The target was a CGGC domain-containing protein from Eubacteriales.

Target sequence: MDAVAILSCRKAAETCGGVDCLGFFHRRERSFSGRGDREMRLAAFATCNGCECDPASDEAFQKKLDKLSGAGVEEVHVAACVTGEKRACPRKEAILTALSARGLRVCLLEERA

Starting antibody Fv, with heavy chain (HC) and light chain (LC) each numbered sequentially: VH: QVQLQESGPGLVKPSETLSLTCTVSGFDIGDNEIHWVRQAPGKGLEWLGVIILREITIYNTPFTSRLTISVDTSKNQFSLKLSSVTAADTAVYYCARFLPSRDDHWGQGTLVTVSS VL: EIVLTQSPDFQSVTPKEKVTITCRASQSRSNYLHWYQQKPDQSPKLLIKHATTRMSGIPSRFSGSGSGTDFTLTINSLEAEDAATYYCQQYYKLPWTFGQGTKLEIK

Backbone model:
């Protein structure tokens, strides 16, 4: 049973409520597809801590990463509101770097051609 | 089964560019990250950098001006280039995939000697 | 940058004895620390992940302890095959860093 998490943009989550991302998990679409018979459990839906927060040094965000690791999360599926072309997230690289630093595998929910 | 193998020249002259490839199999190269680590003879391990999702590269501070890590997904290969080499760059170079909940995977390493 | 300092640098040990290797971090790392074993001419092998968790296939004589800034790798009843160099590695933030290594030889 693979433990996975979704990470979305705080600002976007105020309007979307995570519906599309949770739907992709439920239907095993996008980065949740192609797993064969491997079972997945969604251990967390998390957001960034805002554009003024530096993920590399913000204590609250770092504690959030500790919680993911403590829950056994191996993969973090990052929503298009963080990485997508329609939205310029100024913290995209810092967020992905912070995840990678903790050895969490980063997967993109966004479809890319 | 995940496999990684480094390849490149065994000898590079000072001031030239060291170029290595890491050929991978057993996982999707585009959805993963690869780290590079080196070890000078008789010395410890030194983390060099990582490429994340084919596009984001993070380099250890001493190497930011000389190191380039890249990927060619059509060849299932990651590449490392280190410019302006000196004898201090003589080392065994490893590519590796790290997963905190599972065992990691290391290539077998390739020795690069910097000598006239 | 997080500096890891191991002790000792080198130790010659009689088989069946207990060996203790320490790793001190310059900043608190919680449990984001790995222990690696490297035999001559081989790639490093992960022994202990996250300070205390022994990897599958690793003999029970190996154990890890500690948190924060002080970590210990213990080998209870050393065997000849354990002659190797041991490294600690932090994975709390990039750049990842390794300790300088502890070489164990069998007497």
């Amino acid at each position: 049973m693979d433990a996975v998490a979704i990470l979305s943009c705080r600002k976007a989550a105020e309007t979307c409520g995570g519906v599309d991302c949770l739907g992709f998990f439920h239907r095993r679409e996008r980065s949740f597809s192609g797993r064969g018979d491997r079972e997945m459990r969604l251990a967390a839906f998390a957001t960034c801590n805002g554009c003024e927060c530096d993920p590399a040094s913000d204590e609250a965000f770092q504690k959030k990463l500790d919680k993911l690791s403590g829950a056994g999360v191996e993969e973090v599926h990052v929503a298009a509101c963080v990485t997508g072309e329609k939205r310029a997230c100024p913290r995209k690289e810092a967020i992905l770097t912070a995840l990678s630093a903790r050895g969490l595998r980063v997967c993109l929910l966004e479809e890319r051609a | 089964q995940v496999q990684l193998q480094e390849s490149g020249p065994g000898l590079v002259k000072p001031s030239e560019t060291l170029s290595l490839t890491c050929t991978v199999s057993g996982f999707d190269i585009g959805d993963n990250e690869i780290h590079w680590v080196r070890q000078a003879p008789g010395k410890g391990l030194e983390w060099l950098g990582v490429i994340i999702l084919r596009e984001i590269t993070i380099y250890n501070t001493p190497f930011t001006s000389r190191l380039t890590i890249s990927v060619d997904t059509s060849k299932n290969q990651f590449s490392l280039k280190l410019s302006s080499v000196t004898a201090a760059d003589t080392a065994v170079y490893y590519c590796a995939r790290f997963l905190p909940s599972r065992d990691d995977h290391w290539g077998q390493g390739t020795l690069v000697t910097v000598s006239s | 940058e997080i500096v890891l300092t191991q002790s000792p640098d080198f130790q010659s040990v009689t088989p069946k004895e207990k060996v203790t290797i320490t790793c001190r971090a310059s900043q608190s790392r919680s449990n984001y620390l790995h222990w690696y074993q490297q035999k001559p001419d081989q790639s490093p092998k992960l022994l202990i992940k996250h300070a205390t968790t022994r990897m599958s296939g690793i003999p029970s004589r190996f154990s890890g302890s500690g948190s924060g800034t002080d970590f210990t790798l213990t080998i209870n009843s050393l065997e000849a095959e354990d002659a190797a160099t041991y490294y600690c590695q932090q994975y709390y933030k990039l750049p990842w860093t390794f300790g300088q290594g502890t070489k164990l030889e069998i007497k």

None of these binders was made or assayed, so every structure and outcome is a computed prediction.

Trial 1 made the substitution HC P100R in CDR-H3, where the proline rested against target Gly103. The variant ranked about level with the starting design, which remained the running best. Arginine added hydrogen bonds to target Ser69 and the Gly103 backbone, but losing proline's rigidity may have offset them.

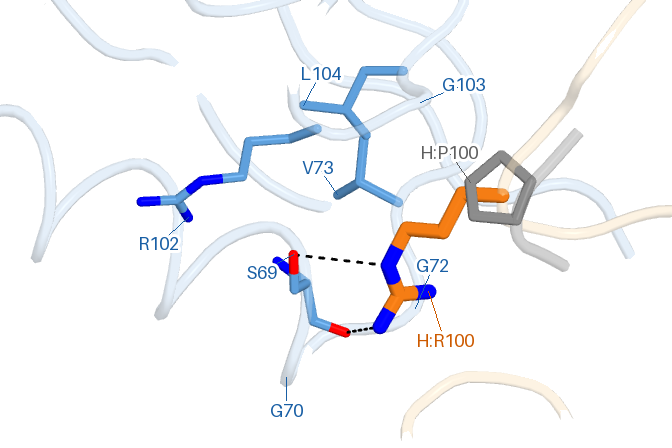
HC P100R near target Ser69 and Gly103, with the old side chain gray, the new one orange and target residues blue. Dashes in these pictures mark polar contacts in a single prediction; only those that persist from model to model count as bonds in the text.

Trial 2 combined HC R102G, LC Y32E and LC K93R. HC Arg102 formed salt bridges with target Asp2 and Glu74, though it lay near Arg38. LC Tyr32 packed against and hydrogen-bonded to target Asp66, Ser69 and Arg102, while LC Lys93 grazed target Ala101. This design ranked far lower and could not be placed reliably on the target. Removing two well-connected side chains was a plausible cause, though their separate effects were unknown.

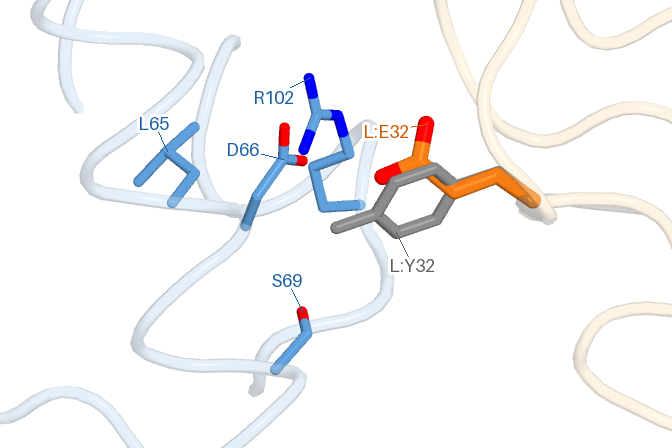
LC Y32E, overlaid on the earlier pose, beside target Asp66, Ser69 and Arg102.

Trial 3 introduced HC R102E, LC Y92E and LC L94T. Besides the salt-bridging arginine, it replaced two CDR-L3 residues: Tyr92, which lay against target Arg102 and bonded to it through the backbone, and Leu94, which touched target Ala101. It ranked far below the running best. No dependable pose emerged, so harm from the added negative charges could only be conjectured.

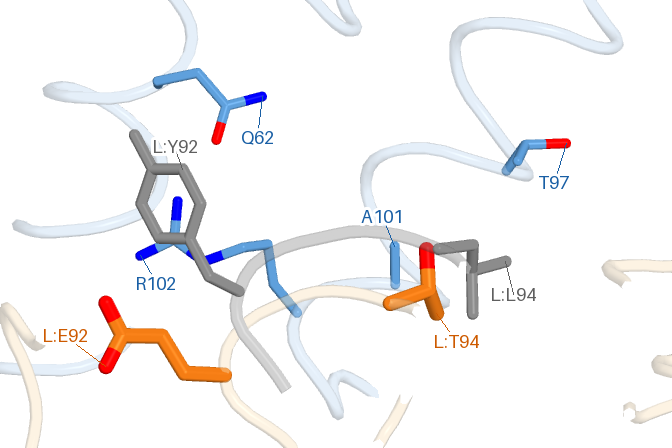
LC Y92E and L94T with target Thr97, Ala101 and Arg102.

In trial 4, HC N32I replaced a CDR-H1 asparagine that only brushed target Arg105. The ranking was essentially unchanged, and the substitution was not kept. Isoleucine found no lasting contact, suggesting a peripheral position.

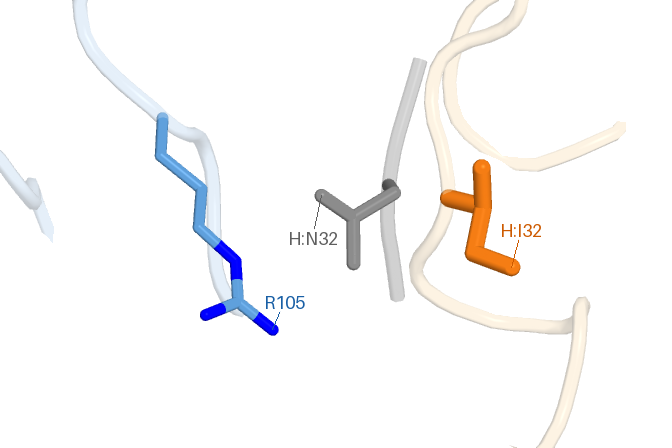
HC N32I beside target Arg105.

Trial 5, HC I58V, shortened a CDR-H2 side chain that leaned on target Thr97. It ranked higher and became the running best. Valine scarcely reached Thr97, so added contact did not explain the gain; the smaller residue may have eased crowding against the target helix.

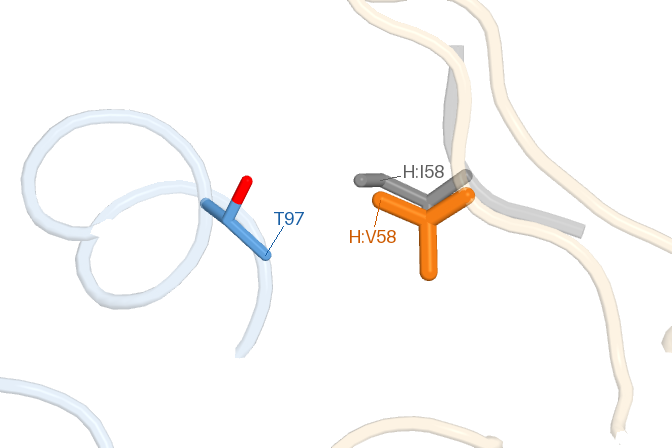
HC I58V beside target Thr97.

Trial 6 joined HC L53N and E55Y in CDR-H2 with LC L94V. HC Leu53 lay against target Val106 and Leu108, HC Glu55 paired with target Lys92, and LC Leu94 met target Ala101. The combination ranked lower. Asparagine hydrogen-bonded to the Val106 backbone and touched Leu108, tyrosine reached target Thr83, Leu108 and Glu110, and valine still met Ala101. The new contacts perhaps failed to repay the lost salt bridge and hydrophobic cover.

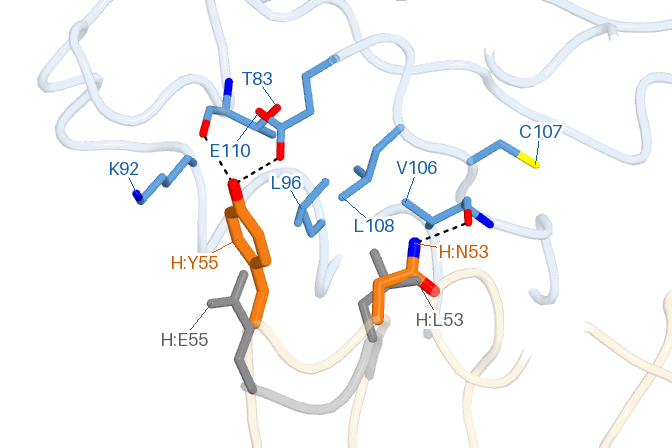
HC L53N and E55Y among target Lys92, Val106, Leu108 and Glu110.

Trial 7 tested HC L99D, at a CDR-H3 leucine lying along target Arg105. The result ranked lower. Aspartate made no persistent contact, although HC Pro100 now touched target Glu74 and Arg105. Nonpolar contact with that arginine was apparently worth more than an opposite charge that failed to pair with it.

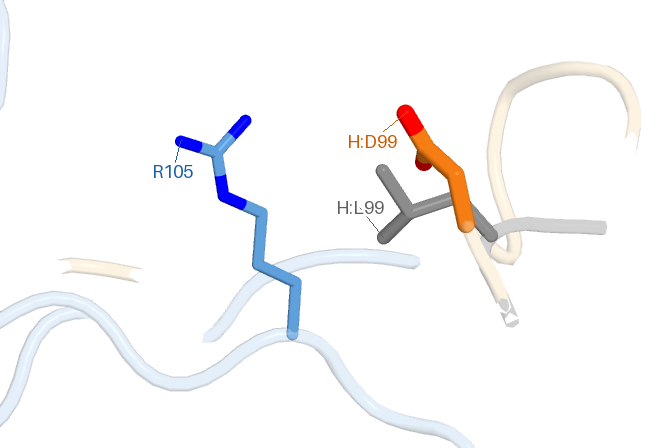
HC L99D beside target Arg105.

Trial 8 took LC Y92E alone, replacing the ring that rested on target Arg102. The design ranked far lower. The backbone hydrogen bond survived, but the packing disappeared, as did that between HC Leu99 and target Arg105. Glutamate probably covered Arg102 poorly and may have been repelled by nearby target Asp66.

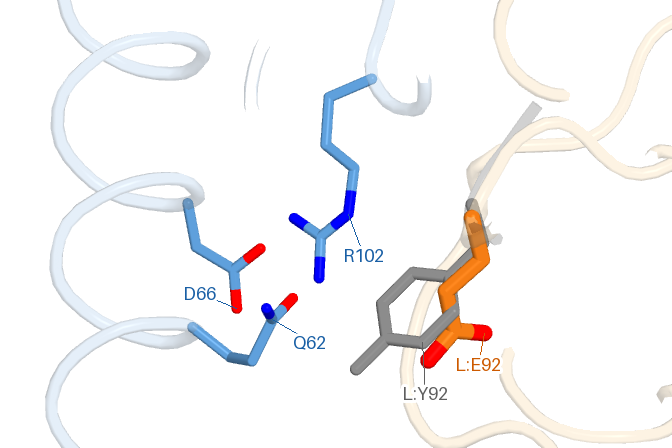
LC Y92E with target Gln62, Asp66 and Arg102.

In trial 9, LC Y92H exchanged the same tyrosine on target Arg102 for a smaller ring. It ranked below the running best. Histidine preserved both the packing and the backbone bond and added a hydrogen bond to Arg102, so the contacts did not explain the decline.

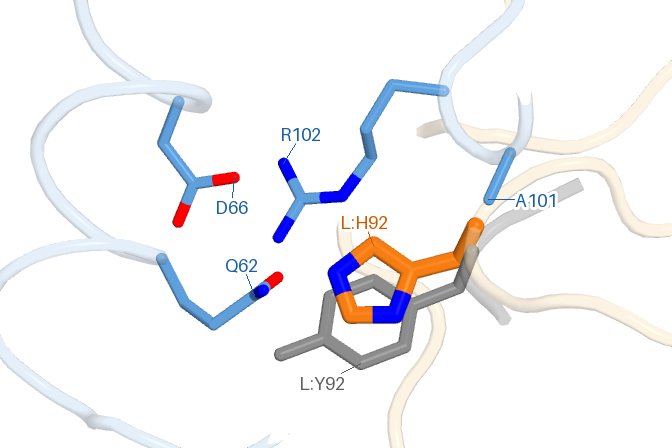
LC Y92H near target Asp66, Ala101 and Arg102.

Trial 10 brought together HC F98L, LC K93G and LC L94F. HC Phe98 had no stable target contact, LC Lys93 skimmed target Ala101, and LC Leu94 sat against it. The variant ranked higher, and all three substitutions were carried forward. LC Phe94 spread across target Thr97, Ser100 and Ala101, while the other two positions gained nothing and LC Tyr32 lost its hydrogen bond to target Arg102. Broader coverage of the helix was the likeliest benefit, though this trial did not isolate it.

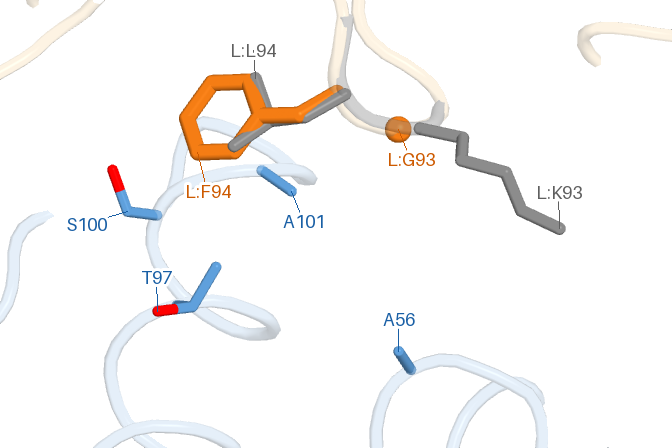
LC L94F and K93G with target Thr97, Ser100 and Ala101.

Trial 11, LC F94N, put a small amide in place of the ring spanning target Thr97, Ser100 and Ala101. This ranked lower. Asparagine reached only Ala101, although LC Trp96 gained contact with target Gly103. The single change supported the inference that this patch favored a broad hydrophobic face.

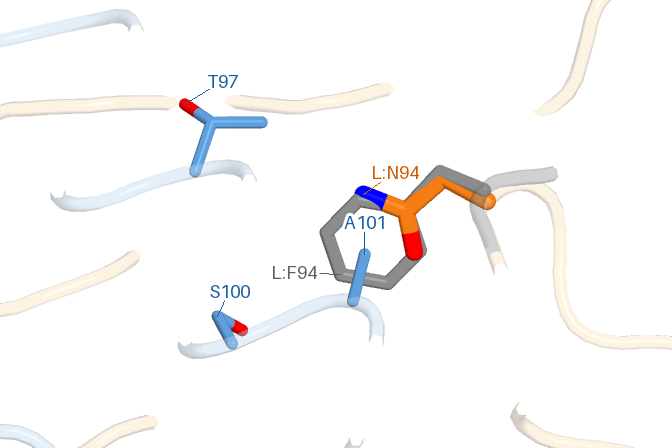
LC F94N facing target Thr97, Ser100 and Ala101.

Trial 12 made HC I34L at a CDR-H1 position with no regular target contact. Ranking higher, it became the running best. Leucine also stayed off the target, but neighboring HC Glu33 gained a hydrogen bond to the backbone of target Val106. Altered packing within the antibody may have repositioned the loop.

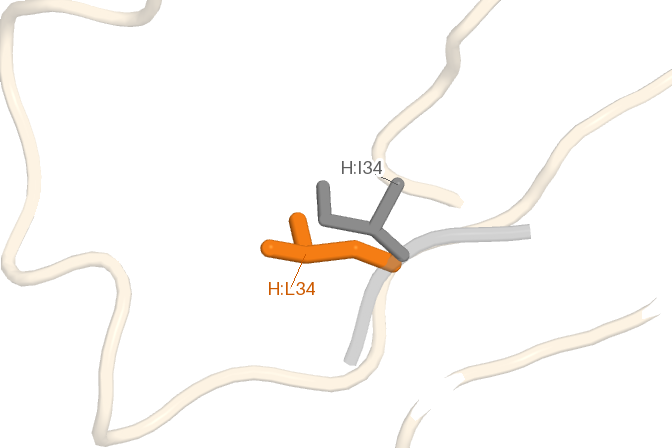
HC I34L, with no target residue near enough to be drawn.

Trial 13 combined HC E33D, LC Y91H and LC Y92K. HC Glu33 touched and hydrogen-bonded to target Ser100 and Val106, LC Tyr91 lay on target Arg102 and Gly103, and LC Tyr92 flanked the same arginine. The set ranked higher and was adopted whole. Aspartate kept only the Ser100 bond, histidine bonded to the Arg102 backbone, and lysine preserved its predecessor's packing and backbone bond. LC Tyr32 regained its bond to target Arg102, and HC Arg97 no longer sat close to the like-charged target Arg105. Better polar pairing and less repulsion may both have helped, but no single substitution could be credited.

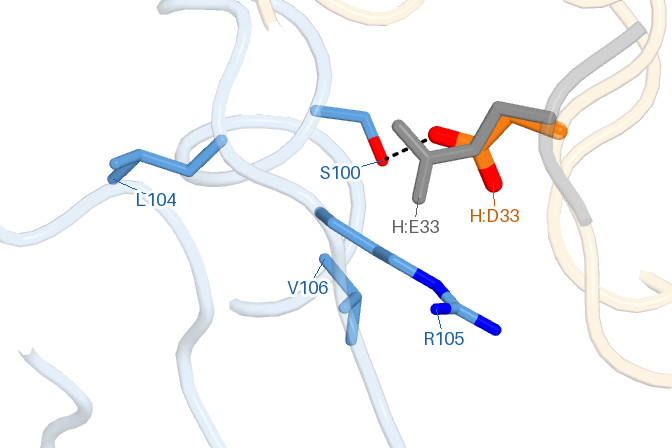
HC E33D near target Ser100, Arg105 and Val106.

Trial 14 introduced HC G30E, HC R54Y and LC K92N. The HC Gly30 backbone bonded to target Arg112, HC Arg54 lay against that residue despite their like charges, and LC Lys92 ran alongside target Arg102. The design ranked lower. Glutamate kept the backbone bond and tyrosine the packing, but HC Glu55 lost a salt bridge to target Arg112. Asparagine traded packing on Arg102 for another hydrogen bond. Either loss could have outweighed the relief of charge repulsion.

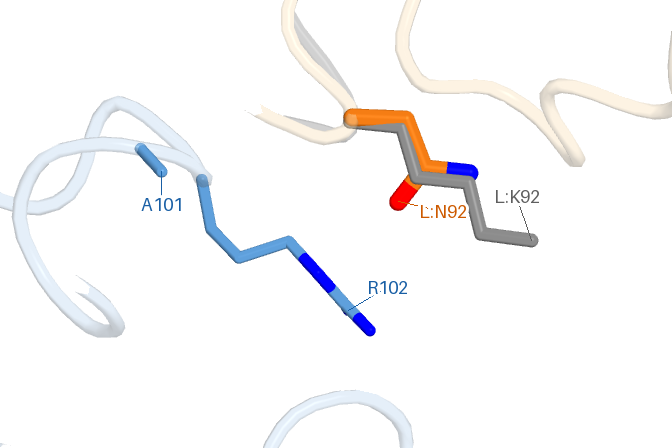
LC K92N beside target Ala101 and Arg102.

In trial 15, HC R54S, LC K92Y and LC F94L replaced side chains resting, respectively, on target Arg112, on Arg102, and on Thr97, Ser100 and Ala101. Together they ranked below the running best. Tyrosine maintained the Arg102 contacts, but leucine reached only Ala101 and serine held no steady contact. HC Leu53 and Glu55 also lost their links to target Arg112. Reduced contact at both sites probably contributed.

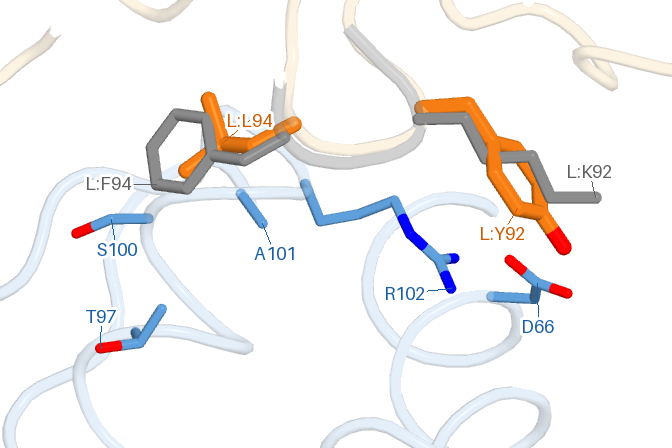
LC K92Y and F94L with target Thr97, Ser100, Ala101 and Arg102.

Trial 16 tested LC F94Q, exchanging the ring on target Thr97, Ser100 and Ala101 for a longer amide than asparagine. The variant ranked lower. Glutamine also touched only Ala101, suggesting that length could not stand in for a flat aromatic surface.

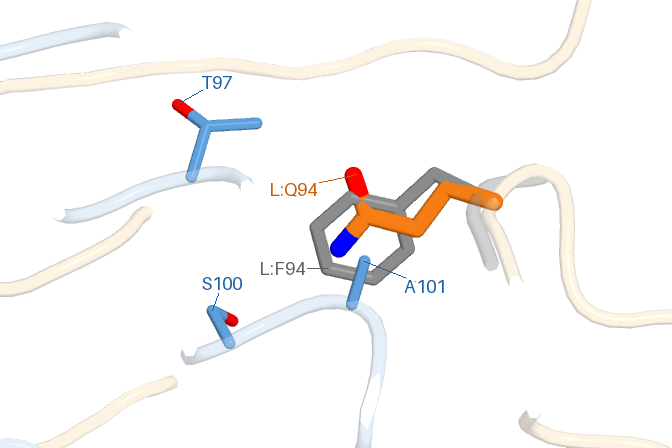
LC F94Q facing target Thr97, Ser100 and Ala101.

Trial 17 grouped HC D33T, HC I56L and LC G93Y. HC Asp33 hydrogen-bonded to target Ser100, HC Ile56 nestled against target Glu93 and Leu96, and LC Gly93 lightly touched target Ala101. This combination ranked lower. Threonine lost the hydrogen bond, leucine kept only Glu93, and tyrosine reached target Gln62. Contacts of HC Ile52 with target Thr97 and LC Trp96 with target Gly103 also vanished, pointing to a looser fit along the helix.

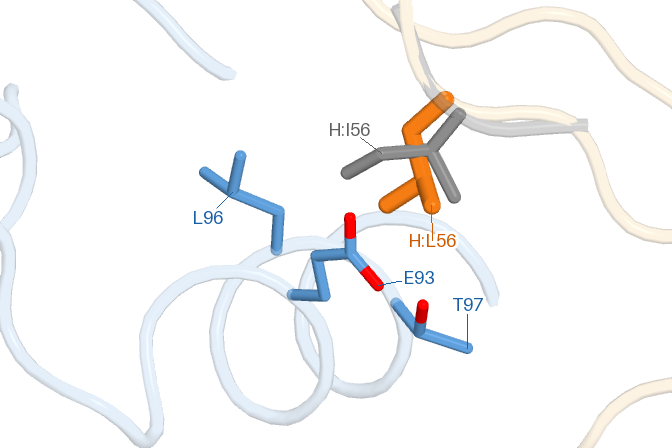
HC I56L among target Glu93, Leu96 and Thr97.

The design from trial 13 was the best overall and ranked far higher than the start, with a confidently predicted interface. It carried HC E33D, I34L, I58V and F98L, and LC Y91H, Y92K, K93G and L94F.

Final sequence: VH: QVQLQESGPGLVKPSETLSLTCTVSGFDIGDNDLHWVRQAPGKGLEWLGVIILREITVYNTPFTSRLTISVDTSKNQFSLKLSSVTAADTAVYYCARLLPSRDDHWGQGTLVTVSS VL: EIVLTQSPDFQSVTPKEKVTITCRASQSRSNYLHWYQQKPDQSPKLLIKHATTRMSGIPSRFSGSGSGTDFTLTINSLEAEDAATYYCQQHKGFPWTFGQGTKLEIK

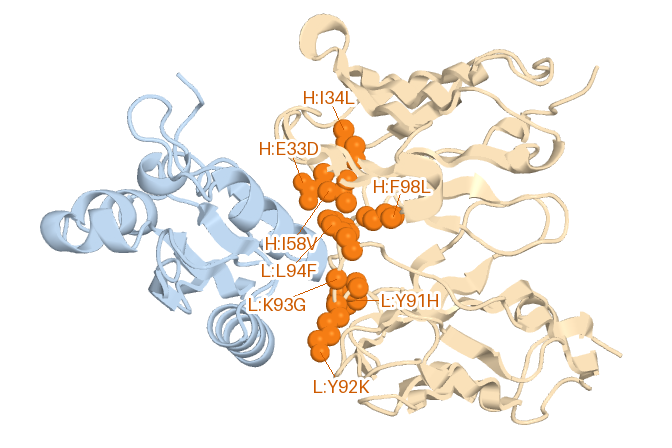
The whole final complex, with the target pale blue, the binder pale orange and side chains that differ from the start as orange spheres.

The predictions favored a binder that covered the target helix from Lys92 to Arg102 and the strand after it. The clearest preferences were for a broad aromatic side chain at LC 94, rather than an amide, and for tyrosine or lysine at LC 92 to lie along target Arg102. LC Tyr32, His91 and Trp96 supplied rings that hydrogen-bonded around the end of that helix.

On the heavy chain, the favored design placed a hydrogen-bond acceptor at position 33 beside target Ser100, hydrophobic residues at 52, 53, 56 and 99, the smaller valine at 58, and an acid at 55 paired with target Lys92 and Arg112. Leucine at HC 34 helped without steady contact of its own. The predictions disfavored glutamate or histidine at LC 92 and aspartate at HC 99. Less certainly, because the substitutions came in groups, they disfavored removing LC Tyr32, HC Arg54 or HC Arg102. Extra hydrogen bonds alone were a poor guide to predicted binding, especially when packing or a salt bridge was lost alongside them.